Redesigning a minibinder against a universal stress protein

The target was a universal stress protein family member from Bacillota.

Target sequence: MKDHKNVMVCVTQQKTCKRLIMGGYNEINEGDNLYIIHVVSENDNFLYNSNDGEALEYLFDASKKVGADLTVIRSKDVIKAISDFAIKNNITHIIMGSSPSDKDIENSNITRVLKEMLPKAKFIII

Starting binder sequence: DPDDVEIYTFRFDPEKKTVEIEQVSSKEVFYLVLPVNKKVLRNFFASIPLSAEEIKKLYEKQQ

The two are predicted to dock like this:
């Protein structure tokens, strides 16, 4: 019996979604599972788009193209929501983005904390 | 309230050409299975500004 990878792509912004999702797609083989997750704080719109339906449509279209399950969450505790999803779905690989020109301080803090909470998961920063 | 979350899950079935849609919040839950069809999905996504209760009522009339 082969152990399958469960790959989770943590998307944050619309402009980086395609790169991150393709990174996740390139990580999977036959029988592996691919999940796209997007989590925002309670005061934010999905993808920072004033129209939540438009944002969700964009994310669904992207997930469908690669055959991924999509989960979109608005929560008071973004890090906990990501961690809970990863534990529930036995996530083995986590794809996250990096800042193109500078370290995004909030993204760097999220990644650092998630690595501490999920020490068995492999993080792939692209 | 720390339990105030809003969760949408979308599961595409390429064989049936359907999407299972579940929305969960602290107050409401709905579950739909829709065909992956441009008009159907556009109408659904256009409804997202509505509450889960309003979405449920809209799709219950289609029985």
């Amino acid at each position: 019996m082969k152990d399958h990878k469960n790959v989770m792509v943590c998307v944050t912004q619309q402009k980086t979604c395609k790169r991150l999702i393709m990174g996740g797609y390139n990580e999977i083989n036959e029988g592996d599972n691919l999940y796209i997750i997007h989590v925002v704080s309670e005061n934010d719109n999905f993808l920072y788009n004033s129209n939540d339906g438009e944002a969700l449509e964009y994310l669904f279209d992207a997930s469908k193209k690669v055959g991924a399950d999509l989960t979109v969450i608005r929560s008071k505790d973004v890090i906990k929501a990501i961690s809970d999803f990863a534990i529930k779905n036995n996530i083995t690989h986590i794809i996250m983005g990096s800042s193109p020109s500078d370290k995004d301080i909030e993204n760097s803090n999220i990644t650092r904390v998630l690595k501490e909470m999920l020490p068995k998961a492999k993080f792939i920063i692209i | 309230d720390p339990d105030d979350v809003e969760i949408y899950t979308f599961r595409f079935d390429p064989e049936k050409k359907t999407v299972e849609i579940e929305q969960v919040s602290s107050k409401e839950v709905f579950y739909l299975v829709l065909p992956v069809n441009k008009k159907v999905l556009r109408n659904f996504f256009a409804s997202i500004p509505l509450s889960a209760e309003e979405i449920k009522k809209l799709y219950e009339k289609q029985q």

All structures and binding changes described here were predicted by computation, not measured.

The first variant, Y8L, left predicted binding about the same. On the binder's first strand, leucine kept the backbone hydrogen bond to target V72 but gave up tyrosine's contact with target F46, and binder E6 lost its salt bridge to target R74. Neither contact seemed essential, and the starting design remained the parent sequence.

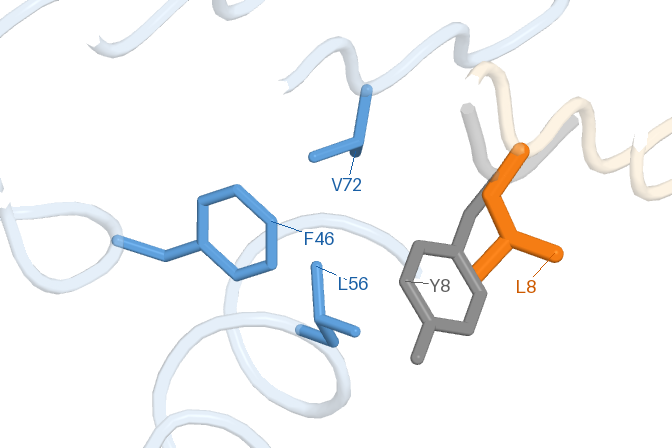
Y8L beside target F46, L56 and V72, with the old side chain in gray, the new one in orange and target residues in blue. Each close-up shows one of several predicted models, with close polar atoms joined by dashes; the description keeps to bonds found in a majority of the models.

R42K, in the binder's first helix, made no real difference to expected affinity. Arginine had only grazed target E57, and lysine found no lasting partner, so there was probably little to lose. The replacement was not kept.

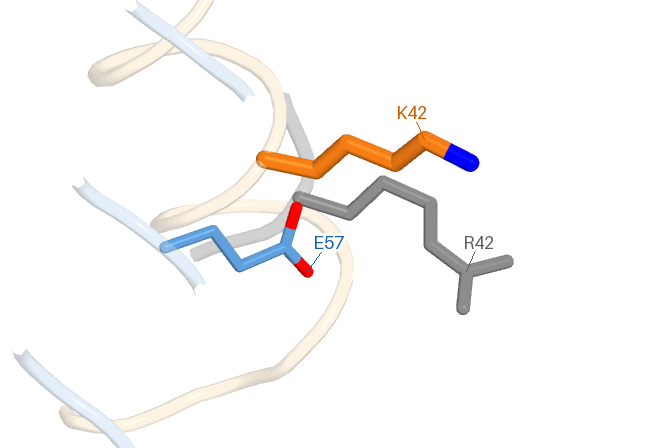
R42K near target E57.

E6A was predicted to improve binding and became the parent sequence. Alanine preserved the first strand's backbone hydrogen bond to target R74 and lay against that residue in place of the glutamate's salt bridge. The binder shifted: its D4 now paired with R74, despite nearing the like charge of target E42, and its T9 reached target D69, while its Y8 and I48 shed some contacts. A small side chain may have allowed a better overall fit.

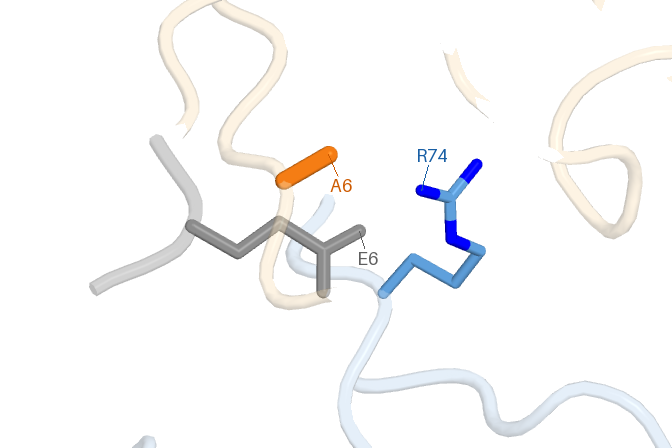
E6A and target R74, with the old binder laid onto the new pose.

D4R+A6Y+Y8F+I48W ranked far lower than its parent sequence. Binder positions 6 and 8 kept their backbone hydrogen bonds, but arginine at 4 ended the salt bridge to target R74. Tryptophan at 48 touched target L56 and V72 without the backbone hydrogen bond that isoleucine had made to R74. A looser hold on R74 was a plausible cause, though no single replacement could be blamed.

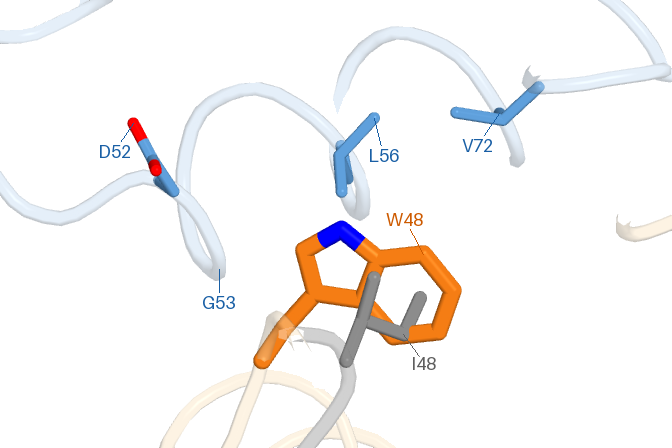
I48W among target D52, G53, L56 and V72, with the old binder laid onto the new pose.

For A6D+F12L+Y31H+A52M, predicted binding was much weaker. In the parent sequence, binder A6 had rested against target R74 and binder F12 against target F60 and K64, while the other two positions had little or no contact. The variant could not be placed reliably, leaving the cause unresolved.

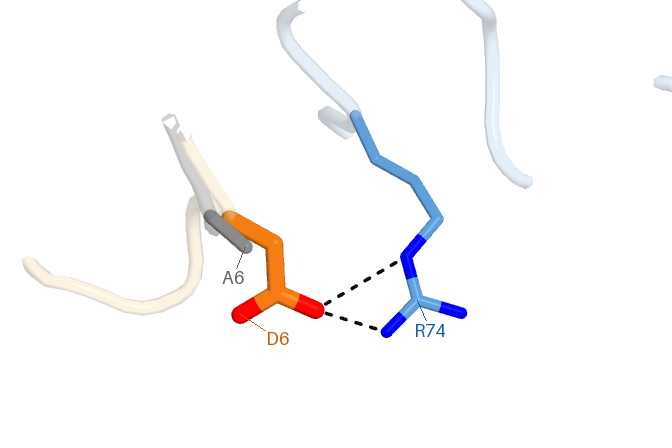
A6D next to target R74.

D3L, in the binder's opening loop, was expected to reduce affinity sharply. Aspartate had brushed target K76, and leucine made an equally faint contact with target D84. Elsewhere, binder D4 lost its salt bridge to target R74, and binder P49 left target F46. A hydrophobic residue may have repositioned this acidic loop at its neighbor's expense.

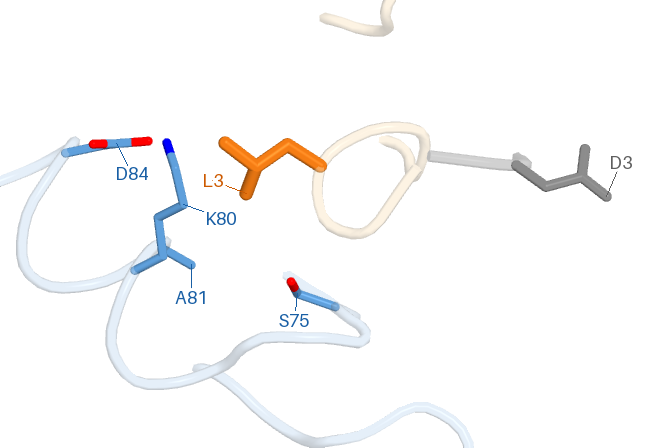
D3L with target S75, K80, A81 and D84, the old binder overlaid on the new pose.

I7Y ranked about level with the parent sequence and was set aside. Tyrosine kept this strand position's contact with target I73 and extended to target F85, while binder T9 lost touch with target D69. The site appeared to have room for a ring without rewarding it.

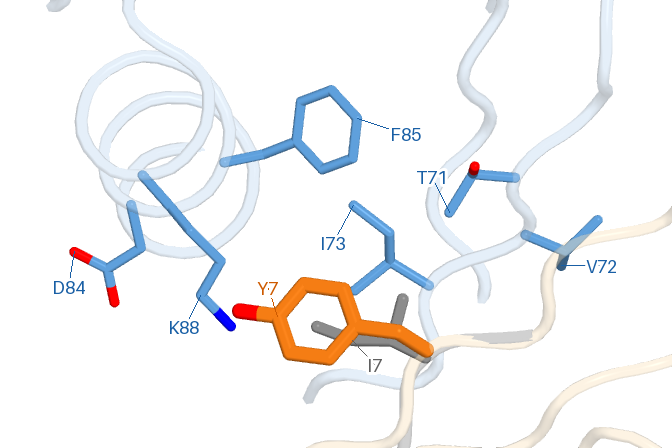
I7Y amid target T71, V72, I73, D84, F85 and K88.

I48V was predicted to impair binding severely. Isoleucine, in the binder's first helix, had touched target V72 and hydrogen bonded through its backbone to target R74; valine met target L56 instead. Binder D4 and A6 also lost their salt bridge and packing with R74. Although only one carbon shorter, valine apparently could not support the same arrangement.

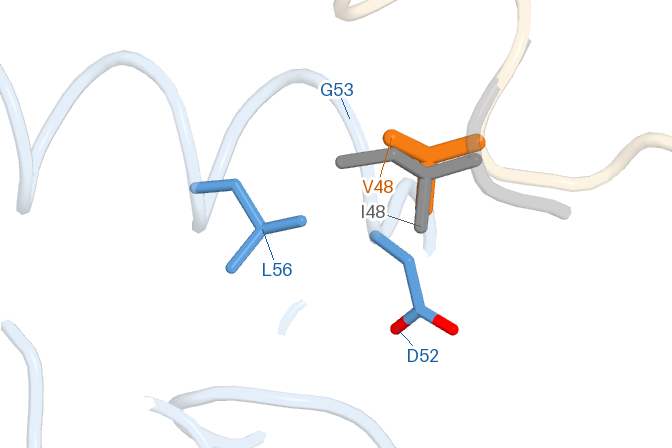
I48V with target D52, G53 and L56, the old binder overlaid on the new pose.

With Y8R, predicted binding became far weaker. The backbone hydrogen bond to target V72 survived, but binder D4 lost its salt bridge to target R74, and binder A6 no longer nestled against that residue. A new positive charge near R74 and the nonpolar V72 probably unsettled this region.

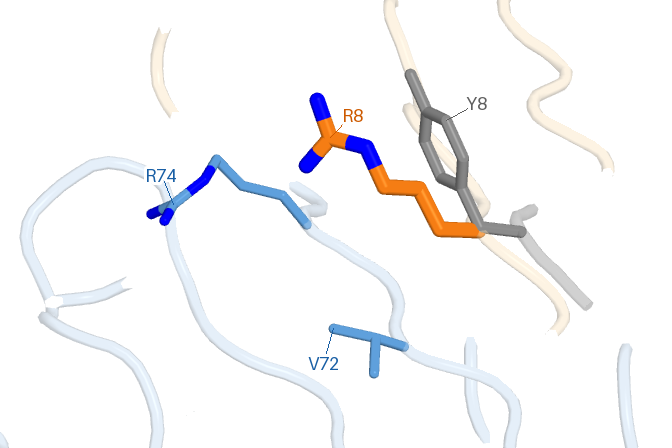
Y8R alongside target V72 and R74.

Y8F on its own was expected to enhance affinity, and it joined E6A in the parent sequence. Phenylalanine retained the backbone hydrogen bond to target V72 and also settled against that valine. Removing the hydroxyl likely suited the ring to a nonpolar neighbor. The earlier combination containing Y8F had hidden this benefit.

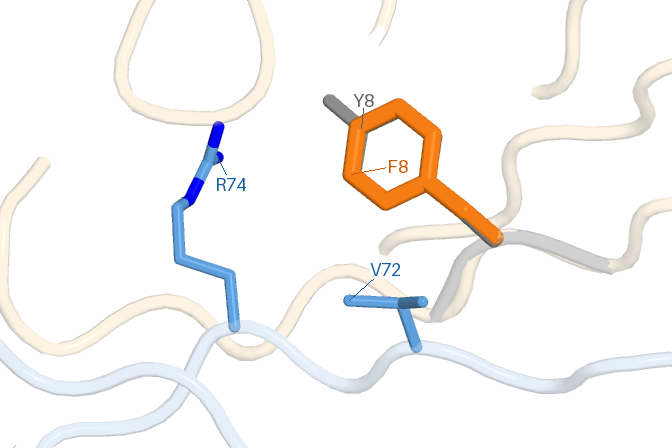
Y8F alongside target V72 and R74.

K38Y ranked much lower. The lysine, in the binder's first helix, had lain against target E57, where a flexible, positive side chain would plausibly suit an acidic surface better than a bulky ring. No dependable model of the new complex emerged to check that idea.

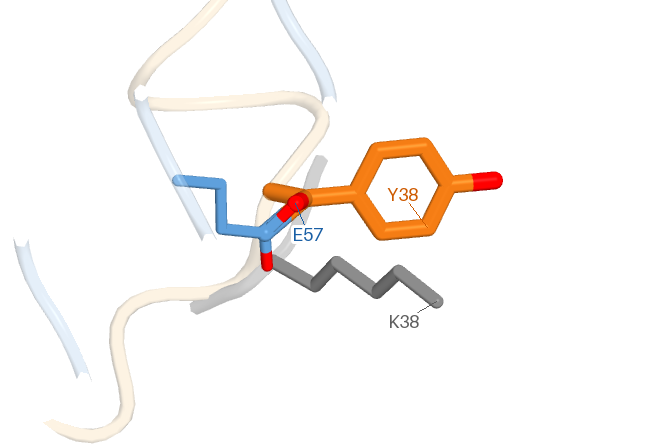
K38Y near target E57.

F10V+F12Y+L41R+L50P was expected to reduce affinity greatly, and its placement on the target was uncertain. Binder F10, F12 and L41 had all gathered around target F60, while the backbone of binder L50 had hydrogen bonded to target R74. A smaller side chain or added polarity in the hydrophobic cluster, or a proline constraining the loop, could each have contributed.

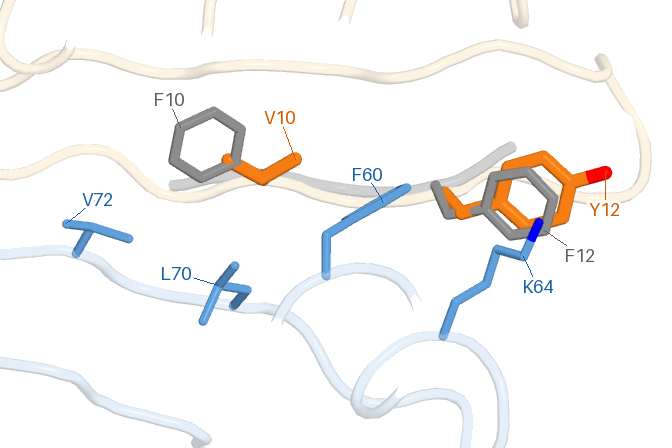
F10V and F12Y with target F60, K64, L70 and V72.

Predicted binding for T9M+F10V+K38H+R42H was far weaker. Valine at binder position 10 still reached target F60 and L70 but fell short of V72. Histidine at 42 lost the salt bridge to target E57 and the close helix contacts that arginine made in this parent sequence. Binder H38 gained a hydrogen bond to E57, and position 9 stayed peripheral. The losses may have outweighed that gain, but their effects could not be separated.

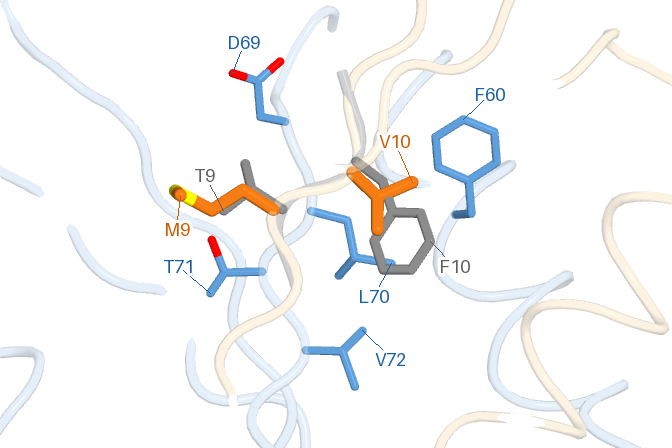
F10V and T9M with target F60, D69, L70, T71 and V72.

F12A+Q23I+K39E+R42V ranked higher, and all four replacements entered the parent sequence. Alanine at 12 still touched target F60 and K64, and binder V36 gained contact with K64, perhaps using space the ring had vacated. Valine at 42 lay against target G53, E54 and E57 without arginine's salt bridge. Binder positions 23 and 39 had no persistent target contact before or after. Which replacement produced the gain remained unknown.

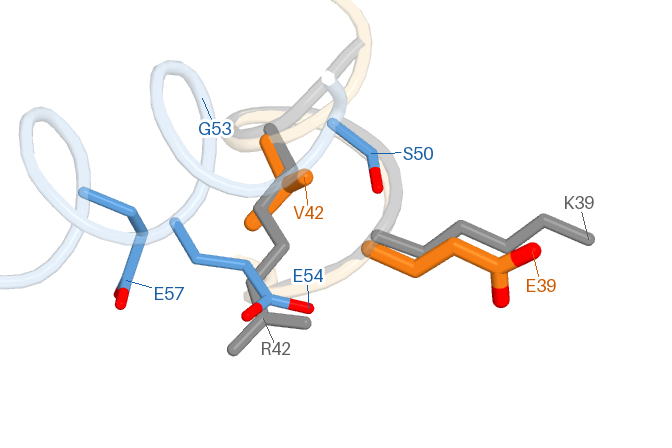
R42V and K39E with target S50, G53, E54 and E57.

F8E was predicted to impair binding heavily. Phenylalanine had provided nonpolar contact with target V72 as well as a backbone hydrogen bond, whereas the glutamate variant had no trustworthy bound arrangement. Together with Y8R, this suggested that the site tolerated neither sign of charge.

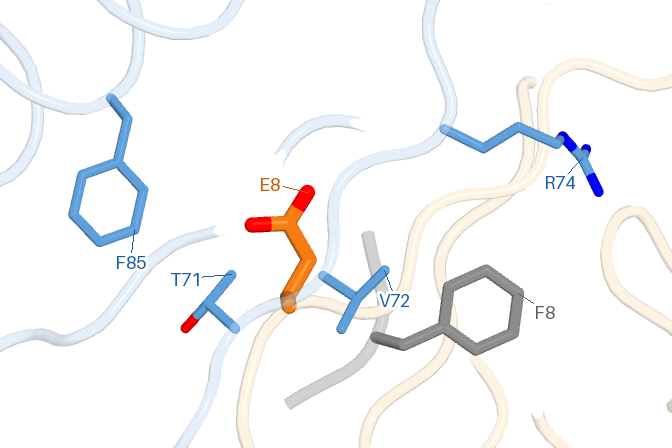
F8E with target T71, V72, R74 and F85, the variant laid onto the earlier design's pose.

F10M gave weaker predicted binding. Methionine touched the same target residues, F60, L70 and V72, and kept the backbone hydrogen bond to L70, so the contacts alone did not explain the drop. A rigid, flat ring may fill that space better than a flexible chain.

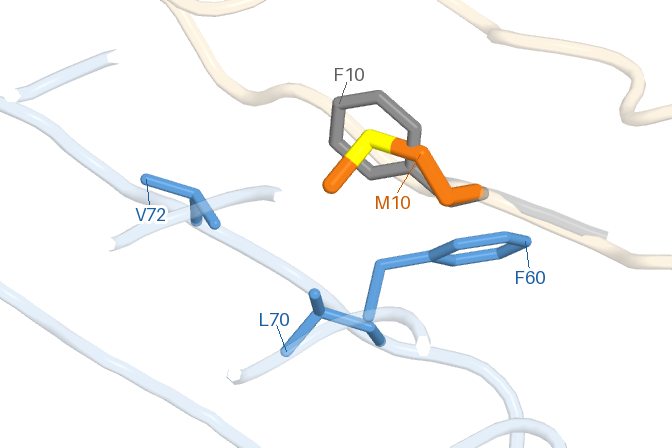
F10M among target F60, L70 and V72.

A12D was expected to reduce affinity. Aspartate stayed against target K64 but lost target F60, and binder V36 parted from both. Although a neighboring lysine might seem to invite an acid, the charge probably disrupted the nonpolar cluster around F60.

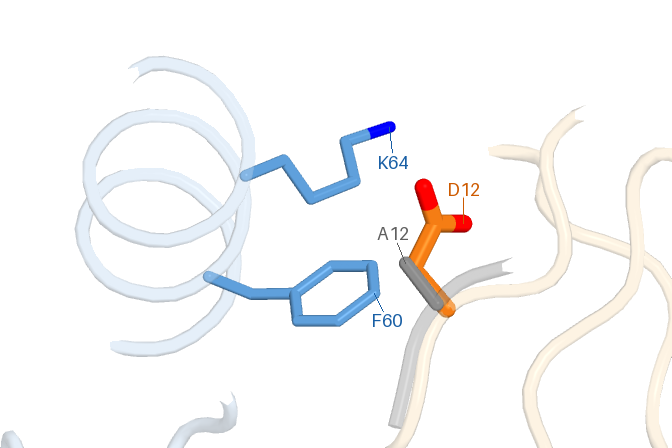
A12D beside target F60 and K64.

The best design overall was E6A+Y8F+F12A+Q23I+K39E+R42V. It ranked far higher than the starting binder, and its interface was predicted with confidence.

Final binder sequence: DPDDVAIFTFRADPEKKTVEIEIVSSKEVFYLVLPVNKEVLVNFFASIPLSAEEIKKLYEKQQ

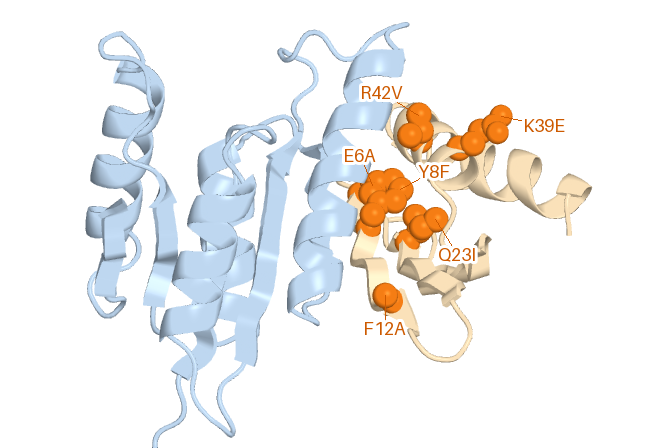
The final complex, with the target in pale blue, the binder in pale orange and side chains that differ from the start as orange spheres.

The predictions favored a binder that paired a strand with the target's own, joining binder positions 6, 8 and 10 to target R74, V72 and L70 through backbone hydrogen bonds. Those bonds persisted in several poorly ranked variants, so side chains mattered too. Alanine was preferred to glutamate at 6, and phenylalanine did best of the residues tried at both 8 and 10. Position 7, against target I73, accepted isoleucine or tyrosine.

Beside that strand, the favored design surrounded target F60 with nonpolar binder residues F10, A12, V19, V36, L41 and F45, and laid binder K38, V42 and F45 along the target helix bearing E57. It held target R74 with an acidic side chain at binder position 4 and the backbones of binder I48 and L50, while binder R11 formed a salt bridge with target D69. Several of these positions were never varied alone, so their roles rested on modelled contacts.

The predictions argued against a charge at binder position 8, an acid at 12, methionine at 10, tyrosine at 38, valine at 48 and leucine at 3. They favored keeping the surfaces facing target F60 and V72 nonpolar and preserving the binder's hold on target R74, which even a replacement at the fringe of the interface could loosen.